# Mutating a minibinder against a DinB family protein

The target is a DinB family protein from Ignavibacteria.

Target sequence: MTRSENLVNFRRGFEKLRVALHNFTKQSFDFKPAPDKWSIREIILHLADSEAVGYTRCRKIIAEPATNINSYDQDIWAEELKYKDQDIDYALELFAQLRLSTFKLLEKIPEEKWSNYMIHPERGKITLDEWLAIYSNHVDVHINQMNRNFIEWQNTKSKTN

Starting binder: GLMFSKEDIKLFFKLLKEFQKMSIEELERLLEKIKKMPDSEEKFIMYMAAQIALSEKQEKRVI

Structure prediction before any mutation:
Amino acid sequence: MTRSENLVNFRRGFEKLRVALHNFTKQSFDFKPAPDKWSIREIILHLADSEAVGYTRCRKIIAEPATNINSYDQDIWAEELKYKDQDIDYALELFAQLRLSTFKLLEKIPEEKWSNYMIHPERGKITLDEWLAIYSNHVDVHINQMNRNFIEWQNTKSKTN
Amino acid sequence: GLMFSKEDIKLFFKLLKEFQKMSIEELERLLEKIKKMPDSEEKFIMYMAAQIALSEKQEKRVI
């Protein structure tokens, strides 16, 4: 996908998330399809925290290029930060503001900055263009995961009739 | 929220099982065909099953 396509997808990510969430009943949010699978609540909390990590990484690529970043373990974060007990509405508000702030920054970035990069401990060199491709797709990945969770939840309800 | 019939749920899992056997390239072609279908509950279920199958084959976690 081109940079322009990725920017459009990035900008529209929160609206796509909001639209998808309207399809889910509140009773489905805490359903886990399996013990090692996240609930919809946990996925939403992950989206917010991942957006905050991406927010910082994007700014580091632009302002302090060619530097190392740390990875994180998203499963450890979900467990140790008790995502299952957290407020979805606060997470959605945080995601929306972080995404909007980053989009406004990216609108103004001159062409020469787009080849700036960070160094990930496992993936190596990640340019700003590659950062954008990763984060523009992230919401779509988790919307698919949430859609599957919701249908699995409904499947448990249909078996009781 | 969106509620699916028992028939729709059965269709979803049948299609998901079939689509999981397809390659990434086959799923991408399938998705383009589905997008051209008239809007319907069947289209929505096919689209979801195909998107989920594709997403599960594309592993770019860890960041």
């Amino acid at each position: 996908m081109t940079r322009s396509e990725n920017l459009v997808n990035f900008r529209r990510g929160f609206e796509k998330l909001r639209v998808a969430l309207h399809n889910f009943t509140k009773q489905s949010f805490d359903f886990k399809p399996a013990p090692d699978k996240w609930s919809i609540r946990e996925i939403i909390l992950h989206l917010a925290d991942s957006e905050a990590v991406g927010y910082t990484r994007c700014r580091k690529i632009i302002a302090e290029p060619a530097t190392n970043i740390n990875s994180y373990d998203q499963d450890i974060w979900a467990e140790e930060l008790k995502y299952k007990d957290q407020d979805i509405d606060y997470a959605l508000e945080l995601f929306a503001q972080l995404r909007l702030s980053t989009f406004k920054l990216l609108e103004k970035i001159p062409e020469e900055k787009w080849s700036n990069y960070m160094i990930h401990p496992e993936r190596g060199k990640i340019t700003l263009d590659e950062w954008l491709a990763i984060y523009s797709n992230h919401v779509d990945v988790h919307i698919n995961q949430m859609n599957r969770n919701f249908i699995e939840w409904q499947n448990t309800k249909s078996k009781t009739n | 929220g969106l509620m699916f019939s028992k028939e729709d749920i059965k269709l979803f899992f049948k299609l998901l099982k079939e689509f999981q056997k397809m390659s990434i390239e086959e799923l991408e072609r399938l998705l383009e065909k589905i997008k051209k279908m008239p809007d319907s509950e069947e289209k929505f279920i096919m689209y979801m099953a195909a998107q989920i199958a594709l997403s599960e084959k594309q592993e770019k976690r860890v960041i």

All structures and binding changes here come from a model's predictions, not from measurements.

## 1. p.Met3Asn

Met3, in the binder's opening loop, rested against the target's Gln154. With asparagine there, predicted affinity was essentially unchanged, and the starting binder stayed. Asn3 only grazed Gln154, suggesting that this contact mattered little.

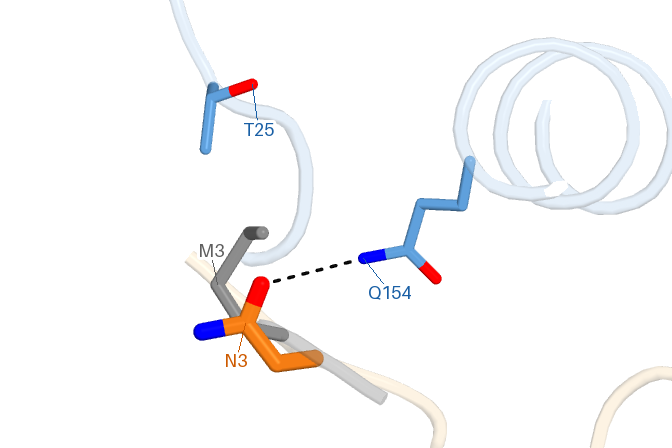
The p.Met3Asn site near target Thr25 and Gln154, with the old side chain gray, the new one orange and target residues blue. Here and below, any dashes link polar atoms that lie close in one sampled model; the text goes by what most predictions agree on, which may be fewer bonds.

## 2. p.Tyr47Leu

Tyr47, in the binder's third helix, had no consistent contact with the target. The leucine mutant was predicted to bind more tightly and became the best design so far. Leu47 made no lasting contact either, but binder Glu56 now lay against target Arg148. Any benefit was probably indirect.

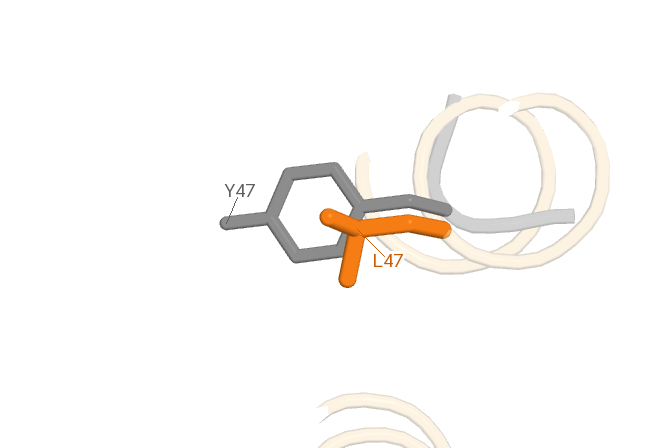
The p.Tyr47Leu site, with no target residue near enough to draw.

## 3. p.Ser55Ile

Ser55, also in the third helix, sat against the target's Asn144. Isoleucine was strongly disfavored by the calculation and was dropped. The model could not place this binder reliably, perhaps because a bulky, branched side chain did not fit where serine had.

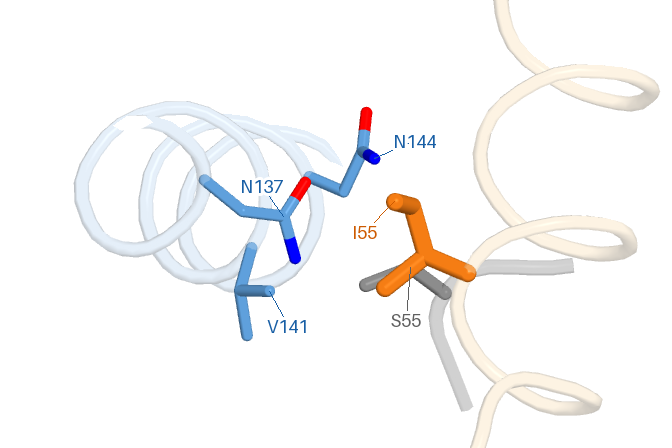
The p.Ser55Ile mutation with target Asn137, Val141 and Asn144.

## 4. p.Leu16Val + p.Val62Ala

Leu16 in the binder's first helix touched target Arg148, and Val62 in its tail touched target Arg123. The double mutant was predicted to bind much more weakly and was set aside. Val16 hardly reached Arg148, Ala62 only brushed target Tyr72, and binder Met3, Ser55 and Glu56 lost packing contacts. Shorter side chains may have loosened the fit, though neither mutation was tested alone.

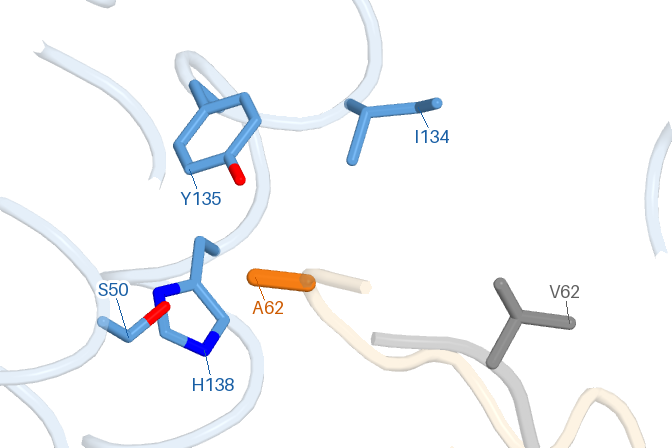
The p.Val62Ala site with target Ser50, Ile134, Tyr135 and His138, the old binder overlaid on the new pose.

## 5. p.Ile9Leu

Ile9, in the first helix, contacted the target's Ile151, Gln154 and Asn155. Predicted affinity increased sharply with leucine, making this the best design so far.

Leu9 kept only Gln154, but the opening loop shifted. Binder Leu2 gave up a backbone hydrogen bond to target Asn23 and gained target Asn147 and Phe150, while binder Met3 moved from Gln154 to Phe150. Better nonpolar packing around that aromatic ring may explain the gain.

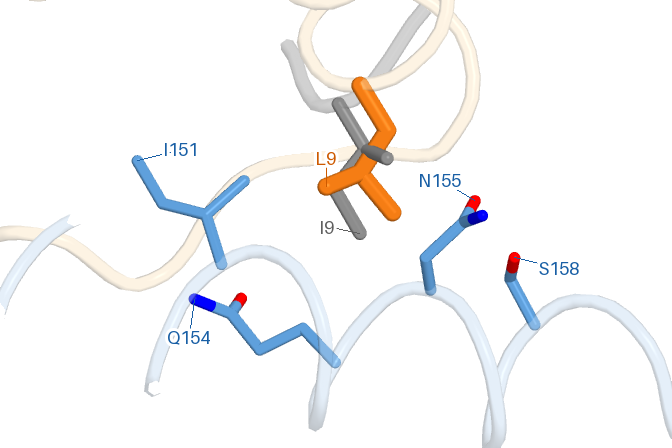
The p.Ile9Leu mutation with target Ile151, Gln154, Asn155 and Ser158.

## 6. p.Leu9Glu + p.Phe13Val

Leu9 leaned on target Gln154, and Phe13, a helical turn along, covered target Ile151, Glu152 and Asn155. This pair was predicted to bind far worse and was discarded. No reliable binding arrangement emerged. Adding a charge and removing a ring could each have disrupted the nonpolar face, and their effects could not be separated.

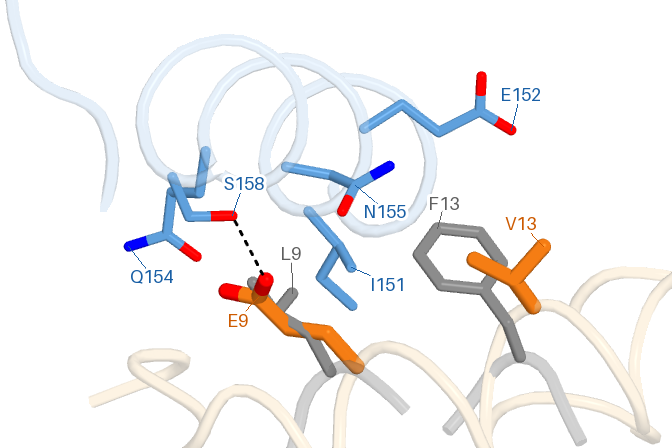
The p.Leu9Glu + p.Phe13Val mutations with target Ile151, Glu152, Gln154, Asn155 and Ser158.

## 7. p.Gln20Glu + p.Glu59Ala

Gln20 in the first helix only skimmed target Arg148, as Glu59 in the third did target Val141. The calculation favored the pair, and it became the best design so far. Glu20 formed a salt bridge with Arg148, while Ala59 stayed at the fringe of Val141. The new charge pairing is the likelier cause, but no single mutant confirmed it.

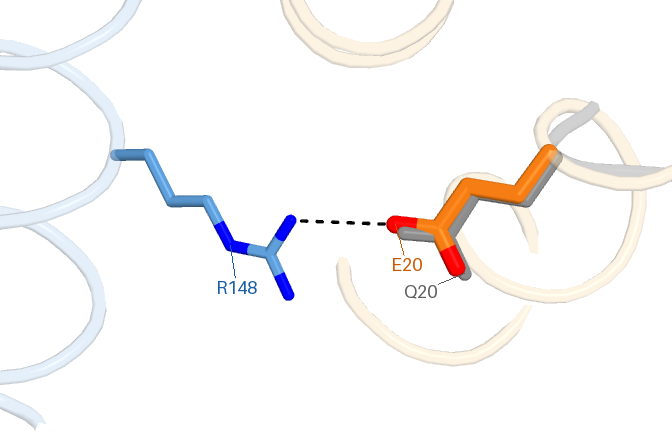
The p.Gln20Glu mutation beside target Arg148.

## 8. p.Ser55Met

The binder's small, polar Ser55 still touched target Asn144. Methionine decreased predicted affinity and was not kept. It reached target Asp140 and Val141 as well as Asn144, so broader contact did not help. As with isoleucine, bulk may have been the problem.

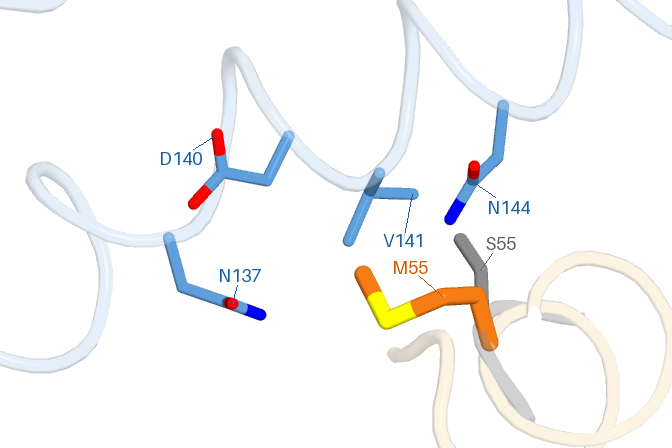
The p.Ser55Met mutation with target Asn137, Asp140, Val141 and Asn144.

## 9. p.Leu2Ile

Leu2, in the opening loop, nestled against target Asn23, Asn147 and Phe150, with a backbone hydrogen bond to Gln154. The isoleucine mutant was predicted to bind more weakly, so leucine stayed. Ile2 retained Asn23 and the hydrogen bond but missed Asn147 and Phe150. Branching closer to the backbone probably limited its reach.

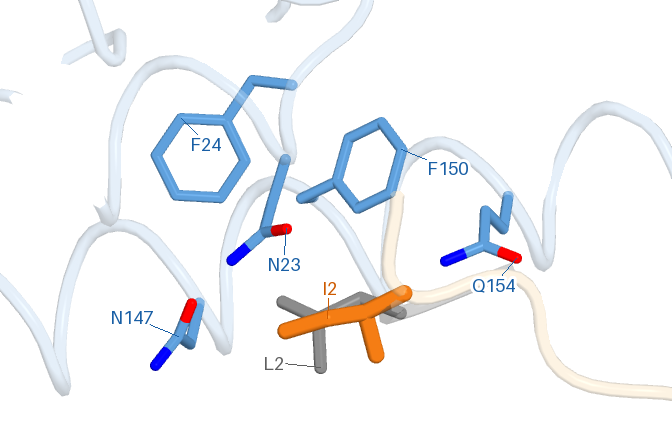
The p.Leu2Ile mutation with target Asn23, Phe24, Asn147, Phe150 and Gln154.

## 10. p.Ile52Met

Ile52, in the third helix, lay against the target's Asn144 and Arg148. Methionine was heavily disfavored by the calculation and was left behind. Met52 traded Asn144 for target Asn147 and Ile151. Binder Glu56 gained a salt bridge to target Lys37, but the opening loop lost contacts, including Phe4's backbone hydrogen bond to target Gln154. The longer side chain may have nudged the whole binder out of position.

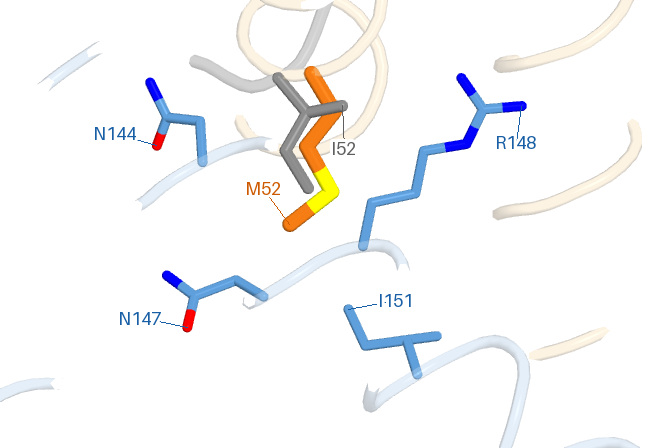
The p.Ile52Met mutation with target Asn144, Asn147, Arg148 and Ile151.

## 11. p.Ser55Arg

Here a long, positively charged side chain replaced binder Ser55 next to target Asn144. Predicted affinity decreased steeply, and serine remained. Arg55 kept Asn144 and hydrogen-bonded to target Asn137. Larger residues of quite different chemistry had now all fared worse, pointing to limited room.

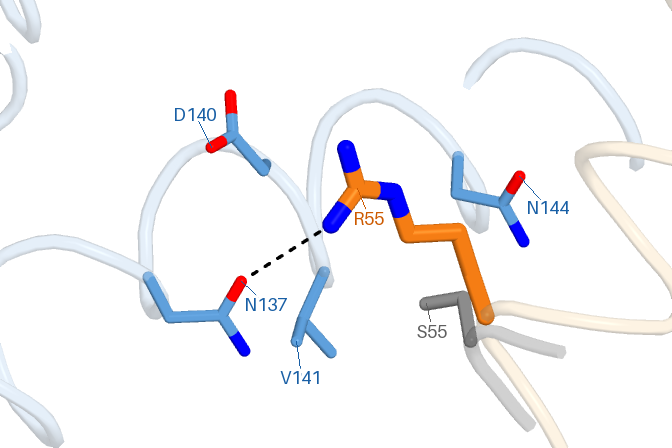
The p.Ser55Arg mutation with target Asn137, Asp140, Val141 and Asn144.

## 12. p.Phe13Tyr

Tyrosine added a hydroxyl to the binder ring that covered target Ile151, Glu152 and Asn155. The mutant was predicted to bind much worse and was rejected. Tyr13 touched the same residues, although binder Leu16 lost target Arg148. The contacts hardly explain so large a drop; the hydroxyl may have been awkward to accommodate.

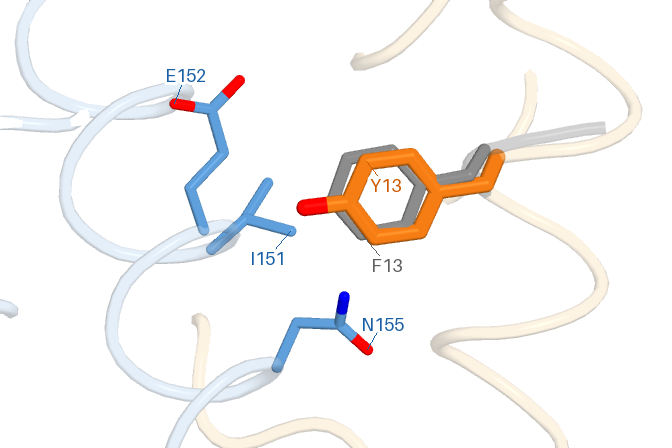
The p.Phe13Tyr mutation with target Ile151, Glu152 and Asn155.

## 13. p.Leu2Arg

The binder's Leu2 presented a nonpolar side chain to target Asn23, Asn147 and Phe150. With arginine, the design was predicted to bind far more weakly and went no further. Only the backbone hydrogen bond to target Gln154 survived at this position, and binder Met3 also left Phe150. A charged group seemed a poor substitute for leucine's packing.

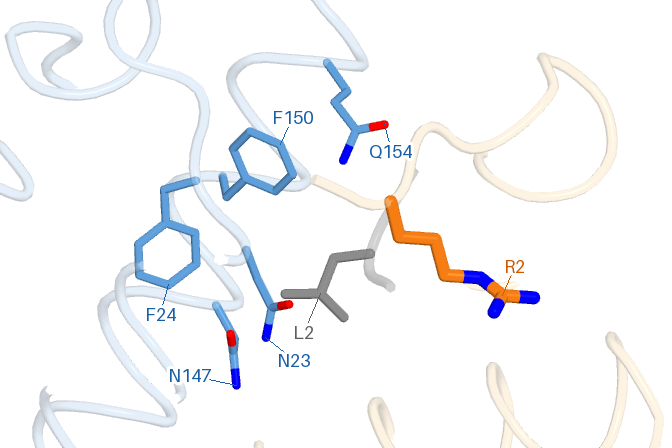
The p.Leu2Arg mutation with target Asn23, Phe24, Asn147, Phe150 and Gln154.

## 14. p.Leu2Phe

An aromatic ring took the place of binder Leu2 against target Asn23, Asn147 and Phe150. Predicted affinity held about level, and leucine was retained. Phe2 preserved those contacts and the backbone hydrogen bond, and added target Ile151. Taken with isoleucine and arginine, this suggested that the site needs a nonpolar group able to reach Asn147 and Phe150.

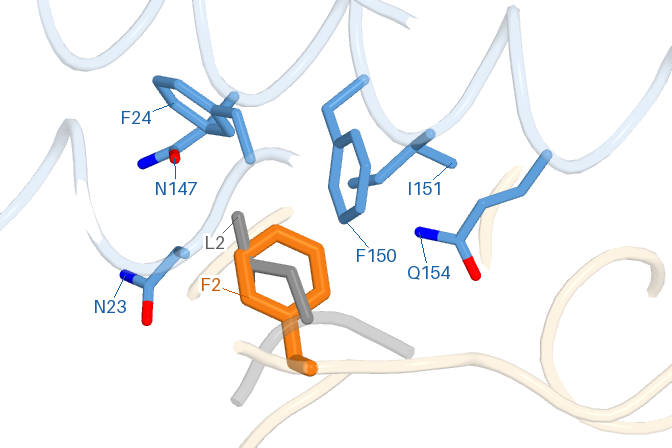
The p.Leu2Phe mutation with target Asn23, Phe24, Asn147, Phe150, Ile151 and Gln154.

## 15. p.Lys6Arg

Lys6, early in the first helix, touched target Ser158 and hydrogen-bonded to its backbone. The calculation had no clear preference for arginine, so lysine stayed. Arg6 made only glancing contact with Ser158, implying that this peripheral hydrogen bond contributed little.

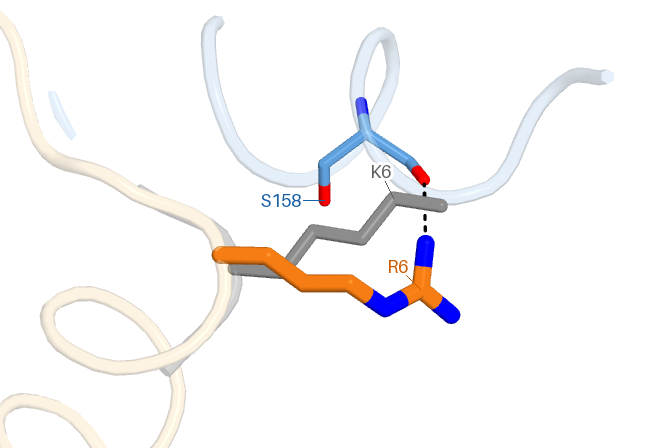
The p.Lys6Arg mutation beside target Ser158.

## 16. p.Phe13Arg

Binder Phe13 lay across target Ile151, Asn155 and the acidic Glu152. Arginine brought a large decrease in predicted affinity and was not adopted. Arg13 formed a salt bridge with Glu152, but gave up the ring's packing and came near the target's positive Lys159. Together with the tyrosine result, this suggested a preference for a wholly nonpolar ring.

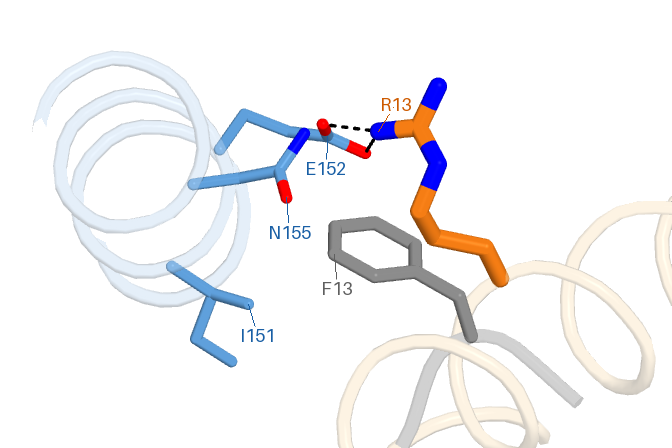
The p.Phe13Arg mutation with target Ile151, Glu152 and Asn155.

## 17. p.Glu56His

Glu56, in the third helix, lay along target Arg148 and formed a salt bridge with it. The histidine mutant was predicted to bind worse, and glutamate was kept. His56 had no persistent target contact, probably because it was shorter and lacked the negative charge.

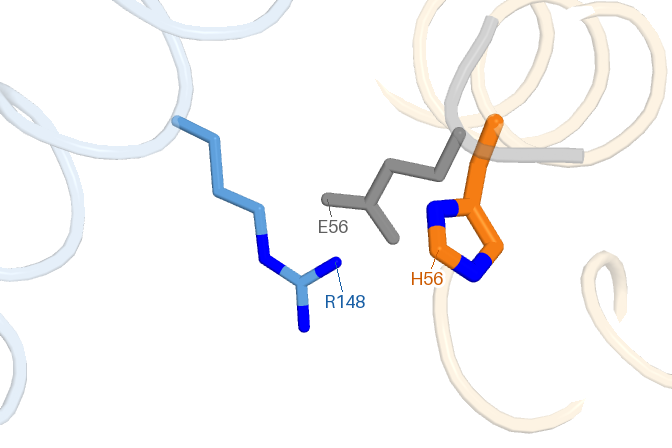
The p.Glu56His mutation beside target Arg148.

## 18. p.Met48Gln

Met48, in the third helix, rested on the target's Asn147. Glutamine left predicted affinity much as it was and was not carried forward. Gln48 scarcely met Asn147, so that contact appeared dispensable.

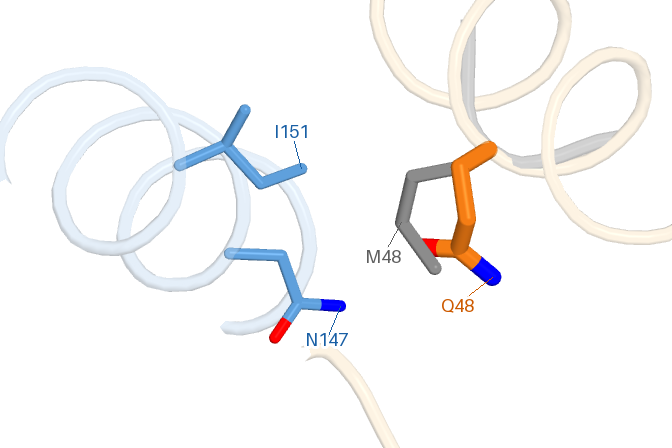
The p.Met48Gln mutation with target Asn147 and Ile151.

## 19. p.Ile52Val + p.Glu56Asp

Binder Ile52 touched target Asn144 and Arg148, and binder Glu56 both lay against Arg148 and paired with its charge. Shortening each by a carbon was strongly disfavored by the calculation, and the best design so far stood. Val52 kept the same partners, while Asp56 kept the salt bridge but lost the packing. A less snug fit is plausible, though neither mutation could be singled out.

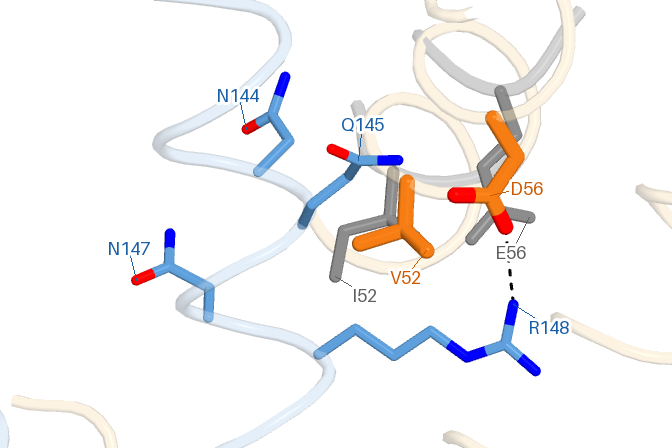
The p.Ile52Val + p.Glu56Asp mutations with target Asn144, Gln145, Asn147 and Arg148.

## The final design

The best design overall was mutant 7, carrying p.Ile9Leu + p.Gln20Glu + p.Tyr47Leu + p.Glu59Ala. It was predicted to bind far more tightly than the starting binder, with a confidently modelled interface.

Final binder: GLMFSKEDLKLFFKLLKEFEKMSIEELERLLEKIKKMPDSEEKFIMLMAAQIALSEKQAKRVI

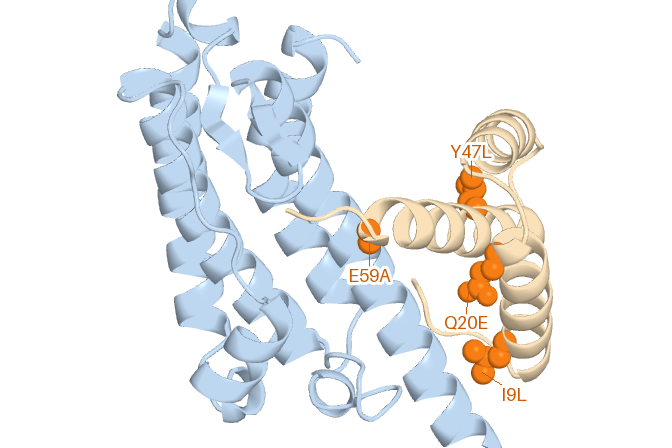
The final complex, with the target pale blue, the binder pale orange and side chains that differ from the start as orange spheres.

## What this target wants

The predictions favored nonpolar packing along the target helix running from Asn144 to Asn155. On the binder, that meant leucine or phenylalanine at position 2 to reach target Asn147 and Phe150, leucine at 9 against Gln154, phenylalanine at 13 over Ile151, Glu152 and Asn155, and isoleucine at 52 against Asn144 and Arg148. Backbone hydrogen bonds from binder Leu2 and Phe4 to target Gln154 held the opening loop in the model.

Target Arg148 appeared to want acidic partners, supplied by binder Glu56 and Glu20, with Leu16 alongside. Evidence for the latter two came only from double mutants. Binder position 55 did best as a small serine, and leucine was favored over tyrosine at 47 without touching the target. Positions 3, 6 and 48 tolerated the substitutions tried.

The predictions argued against bulk at binder position 55, isoleucine or arginine at 2, tyrosine or arginine at 13, methionine at 52 and histidine at 56. Shortening 16 with 62, or 52 with 56, also fared badly. A new hydrogen bond or salt bridge did not rescue predicted affinity where the existing fit appeared to be disturbed.